The target is an HTH araC/xylS-type domain-containing protein from Staphylococcaceae.

Target sequence: MSKLNLTQSRWNDIKNNNSNADDQFIYAVKSTMIFCKPSCSAKLPVKENVTLYNDYNDAIVAGYRPCKKCNPTGHFTDKEEWCIQIKNYIIRHYHQPVSLEELANHCHGSLYHLSRVFKDLEGMTIMDYLHLVRTTEAKKLLADQTLDLNTIALAVGYKTASQFIKKFKLYFQLTPHKFRQQYTKL

Starting minibinder sequence: MKSRKERRKGFKKFLKYIASLSAEEFEKLHKELYEKMSPEERKRADKILAEAKWLVFAHGGNPDNPDEYISLHKTMLRSFNGFRLFEIYEEVNQ

Co-folded model of the target and the binder:
Amino acid sequence: MSKLNLTQSRWNDIKNNNSNADDQFIYAVKSTMIFCKPSCSAKLPVKENVTLYNDYNDAIVAGYRPCKKCNPTGHFTDKEEWCIQIKNYIIRHYHQPVSLEELANHCHGSLYHLSRVFKDLEGMTIMDYLHLVRTTEAKKLLADQTLDLNTIALAVGYKTASQFIKKFKLYFQLTPHKFRQQYTKL
Amino acid sequence: MKSRKERRKGFKKFLKYIASLSAEEFEKLHKELYEKMSPEERKRADKILAEAKWLVFAHGGNPDNPDEYISLHKTMLRSFNGFRLFEIYEEVNQ
């Protein structure tokens, strides 16, 4: 890991929006998963949530996304913005029916164009991403032995247990029943 | 020696092998294969790992904890990069 120590001097650079530090380090905020330049005009984060990197590529590999306000990578394409908006929309709405028409309206683009852009940049379709999000949440719910599969399927946005089982098996290579067995000693 | 049928069987066997690995075993294998990737392939692999960590965060987890993201990382690599990962694996182990 190429993390930097959060010294008082570096913390003061963030507090004071010191642009002279912009080429020295970037700061990543755990509570938002966003990274910024020291000079970023966004509100000051909680110190304990801040991690520093000297190379923004290390922040990206760690899962952080670049701040739209300060653009710490020096470039942020319209296509990248659309993919972020699509993923955020899906994260907020996966547990309900997802209207691709409403998603397209939210992103101010045609569904066809958004679908092509998302596939090109993310390497999967928008629907693939939705199912990945749903099945990931279902994986967490399967640890609770008291929840039946039909309840889990509905909770994560599937209409039927059958649909849920098919998609879960596609992504995790096991049925939800077999995956759940791994949480028990039997 | 290697027919198309044999390669398809090998790919299916590889996918089952990946699924069977512990978190630690998977990280070791991934690191070995990553070192054999082209720069473009490394960028794609980095994006998949970053997305797995982001999904952990989005579901309320700790993206810095490997125990929380490694299973998702494995799943995404198998689902969206699996055949290419298999090809590199064969080259390393030929």

All structures described here, and every gain or loss attributed to a swap, are computed rather than measured.

## Candidate 1: F57P

The swap F57P, in binder helix 3, is predicted to be damaging relative to the starting design, which is the initial reference. F57 rests against target S31, T32 and M33, whereas the proline variant has no reliable bound model. Proline probably both removes this aromatic contact and disturbs the helix backbone.

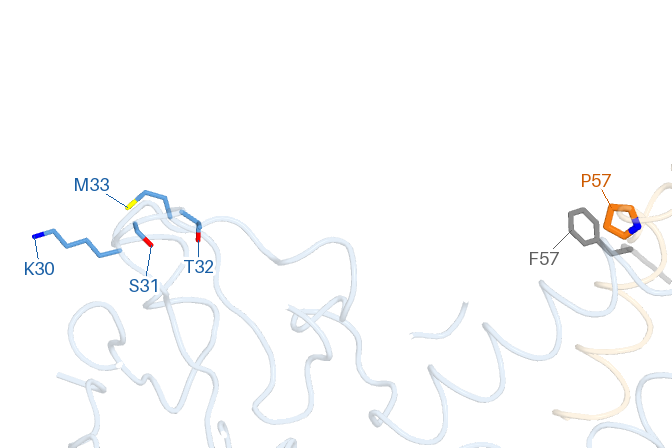
F57P beside target K30 to M33, with the old side chain in gray, the new one in orange and target residues in blue. Only one of the repeated predictions is pictured each time, with dashes for its possible hydrogen bonds; the text counts only contacts that most of the models share.

## Candidate 2: F80E

In binder helix 5, F80E is also predicted to be damaging. The phenylalanine lies against target M124 and D128, and with glutamate the binder cannot be placed with confidence. Losing that packing may be costly in this background.

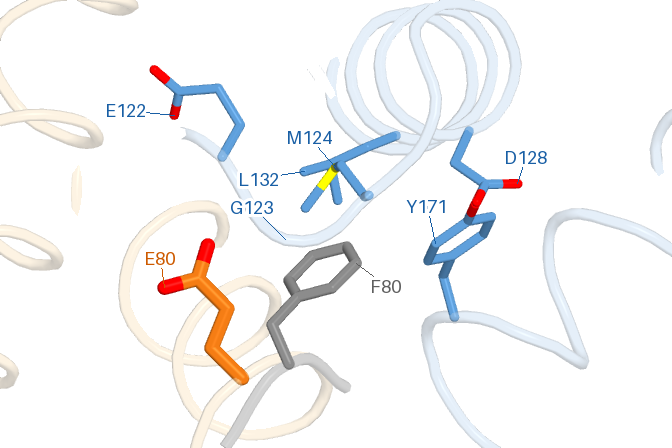
F80E with nearby target residues, including G123, M124 and D128.

## Candidate 3: T75L

The prediction for T75L, in binder helix 4, is a damaging effect. T75 contacts target Y171 and F172, aromatic neighbors that would ordinarily suit leucine. The candidate yields no dependable complex, and the contacts do not explain why.

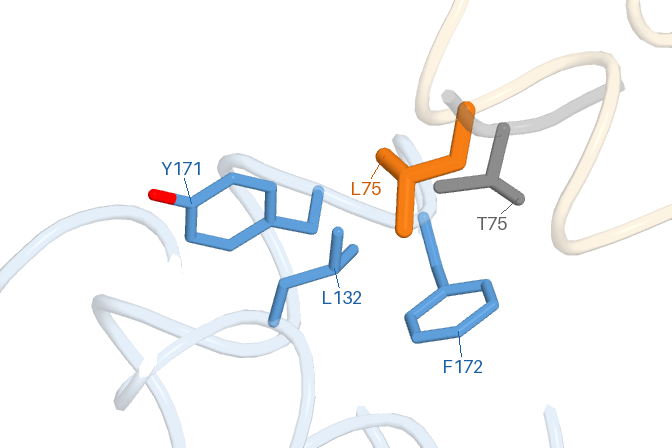
T75L next to target L132, Y171 and F172.

## Candidate 4: F57K

Placing lysine in helix 3 through F57K is predicted to be damaging. As with proline, the binding geometry becomes uncertain. Since lysine is comfortable in helices, the two results suggest that the ring's fit against target S31, T32 and M33 matters in its own right.

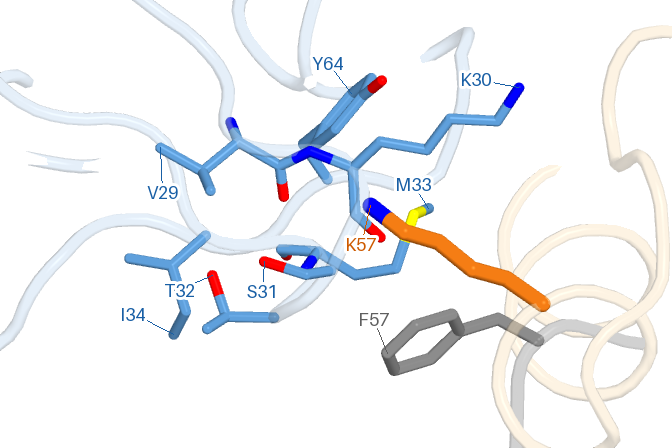
F57K, overlaid on the reference pose, near target V29 to I34 and Y64.

## Candidate 5: A58L

A58L, in helix 3, is predicted to be damaging, so the starting design remains the reference. The alanine methyl group meets target I91, but the leucine variant gives no trustworthy arrangement. There may be too little room for a larger side chain.

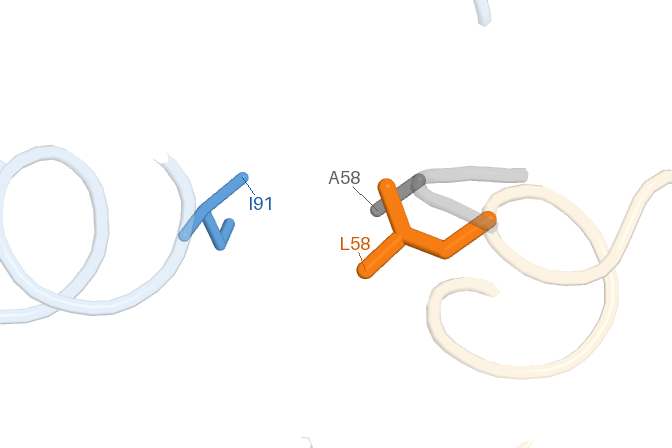
A58L opposite target I91.

## Candidate 6: K47Y, H59L and F80E

Together, K47Y and H59L in helix 3 and F80E in helix 5 are predicted to be strongly advantageous, and this candidate becomes the reference. K47 forms a salt bridge with target E122 and a hydrogen bond to the backbone of target L121. Y47 instead lies against E122 and hydrogen-bonds to it.

H59 contacts target Y94, V133, T136, E137 and K140, with a hydrogen bond to E137. L59 gives up that bond and sits against target I91, T136 and E137, retaining the backbone hydrogen bond to K140. E80 exchanges the phenylalanine's packing for a salt bridge with target K119.

Elsewhere, binder W54, L55 and T75 gain contacts with target K87, I91 and L132, respectively, while binder E51 loses its packing against target K87 and its hydrogen bond to Y129. Better nonpolar coverage of I91 may contribute, but no single swap can be credited. F80E, damaging alone, could either help here or be outweighed by its companions.

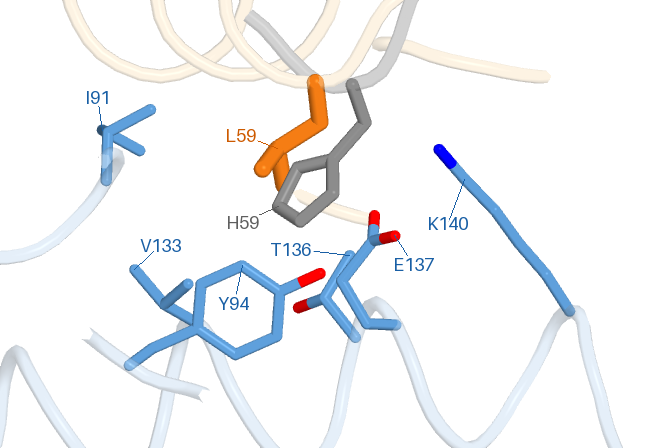
H59L among target I91, Y94, V133, T136, E137 and K140.

## Candidate 7: T75L

On the new reference, T75L is predicted to be advantageous and is carried forward. Both threonine and leucine touch target L132, Y171 and F172, a hydrophobic patch that leucine plausibly matches better. Binder M76 gains contact with target M124, while binder A50 and L59 lose theirs with target V61 and T136, respectively. The same swap is damaging in candidate 3, so its value appears to depend on the surrounding interface.

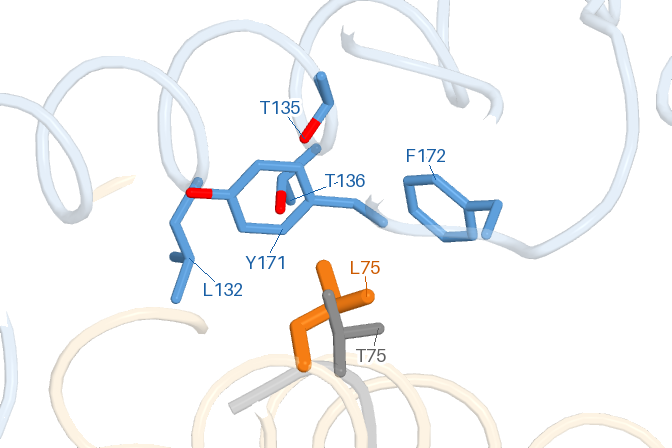
T75L with target L132, T135, T136, Y171 and F172.

## Candidate 8: W54E

W54E, in helix 3, is predicted to be severely damaging. The tryptophan covers target I91, whereas glutamate contacts target I34 and K68 and forms salt bridges with R65 and K68. Binder E51 also pairs with K68. These new charge pairs apparently cannot replace a large nonpolar surface, perhaps because charged groups must shed water to interact.

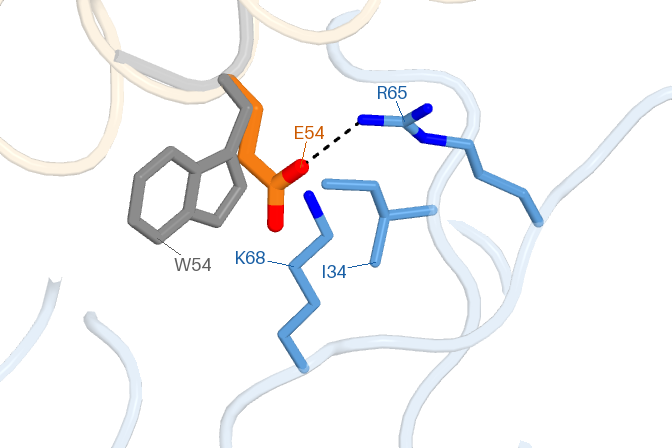
W54E near target I34, R65 and K68, with the reference binder overlaid on the new pose.

## Candidate 9: A58Y

A damaging effect is predicted for A58Y. In the reference, alanine only grazes target I91, while tyrosine packs against it. Binder L59 regains target T136, but binder N81 loses target G123. Taken with A58L, this suggests that bulk at position 58 disturbs the wider fit even when it adds local contact.

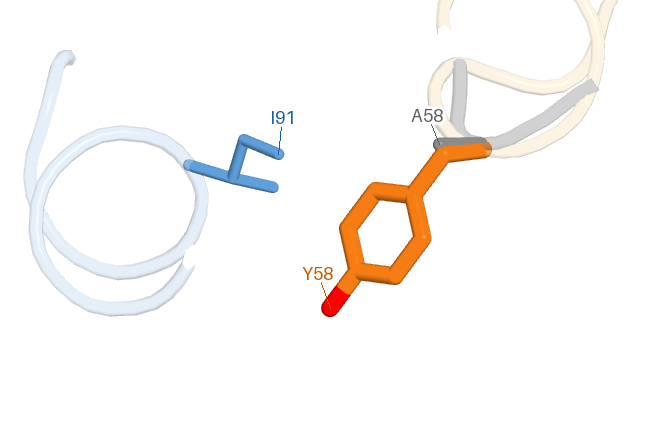
A58Y beside target I91, with the reference binder superposed on the new pose.

## Candidate 10: L72F

In helix 4, L72F is predicted to be strongly damaging. Phenylalanine keeps leucine's target partners, L132 and T136. Binder L55 loses contact with target V133, although binder Y47 gains a hydrogen bond to target K87 and binder A50 reaches target I60. The larger, rigid ring may alter how the helices sit on the target.

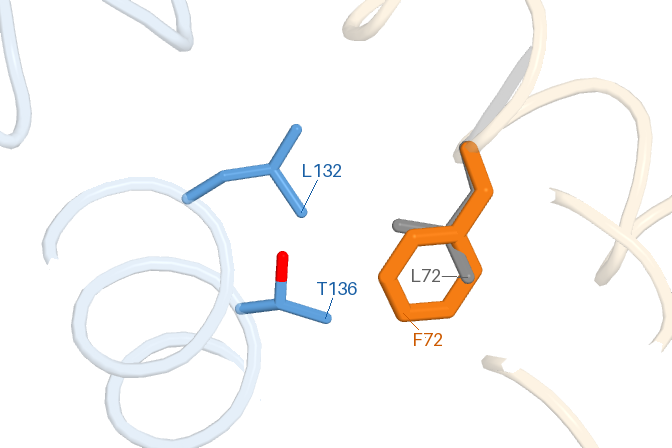
L72F against target L132 and T136, with the reference binder aligned to the new pose.

## Candidate 11: W54Y, L59W and M76L

Combining W54Y and L59W in helix 3 with M76L in helix 4 is predicted to be severely damaging. In the reference, W54 meets target I91, L59 meets I91, V133 and E137, and M76 meets M124 and L132. No credible bound structure emerges for the candidate. Crowding by W59 is one possibility, but the swaps cannot be separated.

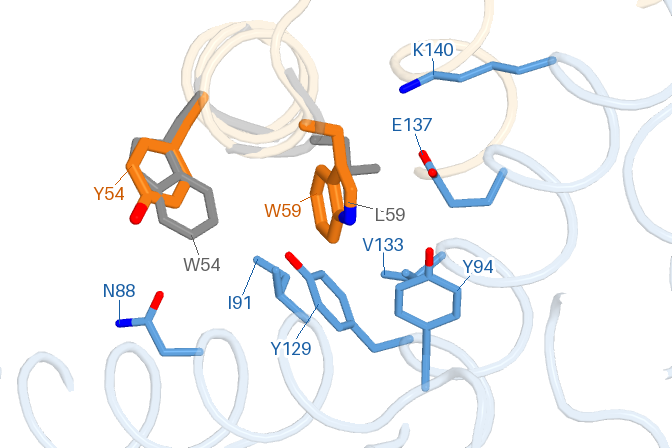
L59W and W54Y, overlaid on the reference pose, near target residues including I91, Y94, V133 and E137.

## Candidate 12: L59K

L59K alone is predicted to be highly damaging. Leucine lies against target I91, V133 and E137, and with lysine the binder's placement is unresolved. Although lysine could in principle pair with E137, it probably brings a charge too close to the nonpolar I91 and V133.

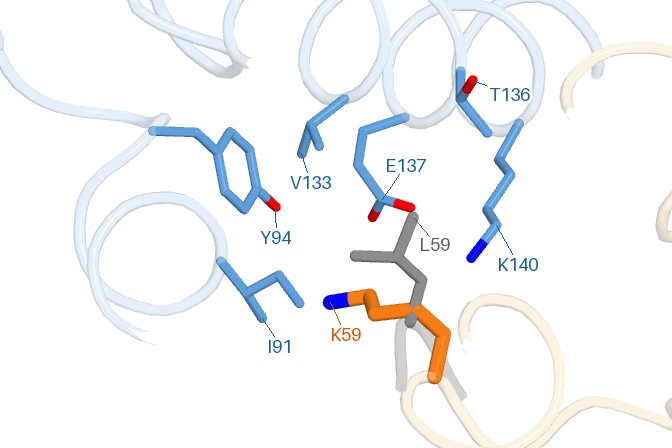
L59K, superposed on the reference pose, among target I91, Y94, V133, T136, E137 and K140.

## Candidate 13: L55V, L59V and L75P

The joint effect of L55V and L59V in helix 3 and L75P in helix 4 is predicted to be strongly damaging. V55 keeps target Y129 and V133 but trades I91 for T136. V59 trades target I91 and V133 for Y94 and T136, and P75 loses target F172. Reduced coverage of I91 and a proline-strained helix are both plausible causes, though neither is isolated.

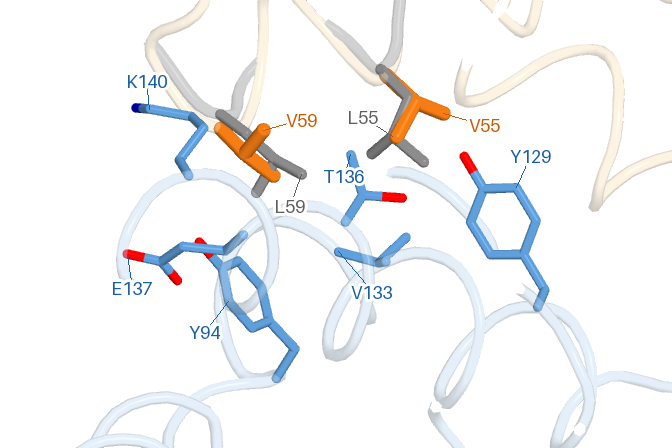
L59V and L55V near target Y94, Y129, V133 and T136, with the reference binder overlaid on the new pose.

## Candidate 14: L72Y

L72Y is predicted to be damaging, though less so than L72F. Tyrosine retains contact with target L132 and T136 and adds a hydrogen bond to E137, while binder L59 loses its backbone hydrogen bond to target K140. The hydroxyl may partly offset the cost of an oversized ring.

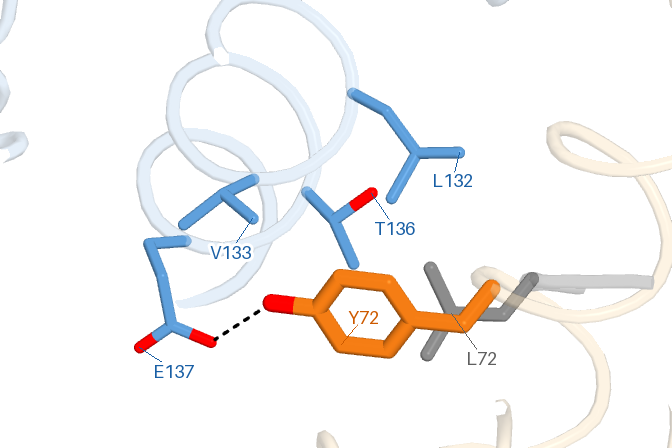
L72Y with target L132, V133, T136 and E137.

## Candidate 15: L72V

L72V is predicted to be advantageous, and the candidate becomes the reference. Unlike leucine, valine makes only glancing contact with target L132 and T136. Binder Y47 gains a hydrogen bond to target K87, and binder A58 and L59 settle against target I91 and T136, respectively. Binder L55 loses target Y129, and binder N81 loses target G123.

A smaller residue may let helix 3 seat more favorably, consistent with both aromatic swaps. The Y47 and A58 gains also occur with L72Y, however, so they cannot alone explain the result.

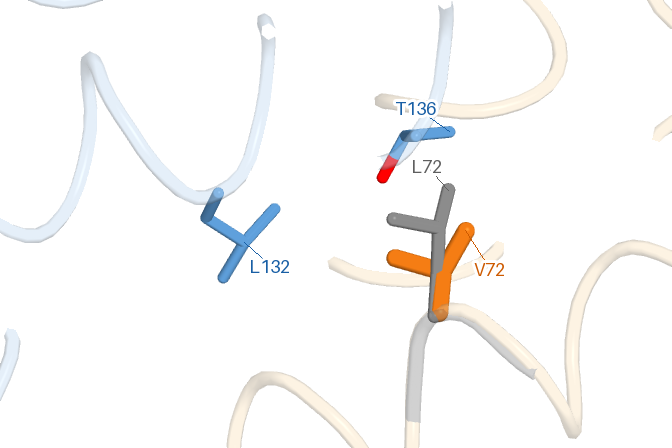
L72V beside target L132 and T136, with the reference binder superposed on the new pose.

## Overall design and target preferences

Candidate 15 is the best overall. It carries K47Y, H59L, L72V, T75L and F80E, which together are predicted to be strongly advantageous over the start.

Final sequence: MKSRKERRKGFKKFLKYIASLSAEEFEKLHKELYEKMSPEERKRADYILAEAKWLVFALGGNPDNPDEYISVHKLMLRSENGFRLFEIYEEVNQ

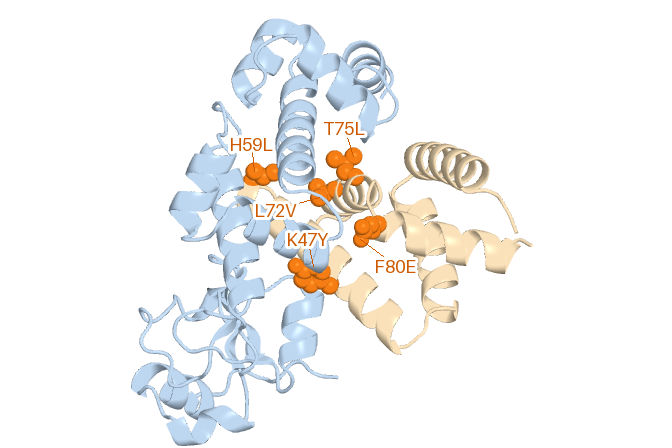
The final complex, with the target in pale blue, the binder in pale orange and side chains that differ from the start as orange spheres.

The predictions favor a hydrophobic face on binder helix 3, with W54, L55 and L59 around target I91, a small alanine at 58, and F57 against target S31 to M33. On helix 4 they favor a compact valine at 72 and, once the swaps of candidate 6 are present, leucine at 75 against target L132, Y171 and F172.

Polar contacts, whose individual contributions are not established, border this core in the final model. Binder Y47 hydrogen-bonds to target K87 and E122, binder E51 pairs with target R65 and K87, and binder D64 pairs with target K30. Binder E80 now forms a backbone hydrogen bond with target G123, with no salt bridge to K119.

The predictions disfavor the charged replacements tried at binder positions 54, 57 and 59, bulky residues at 58, aromatic rings at 72 and, probably, proline in the contacting helices. They favor preserving well-fitted nonpolar packing over adding salt bridges or hydrogen bonds at its expense.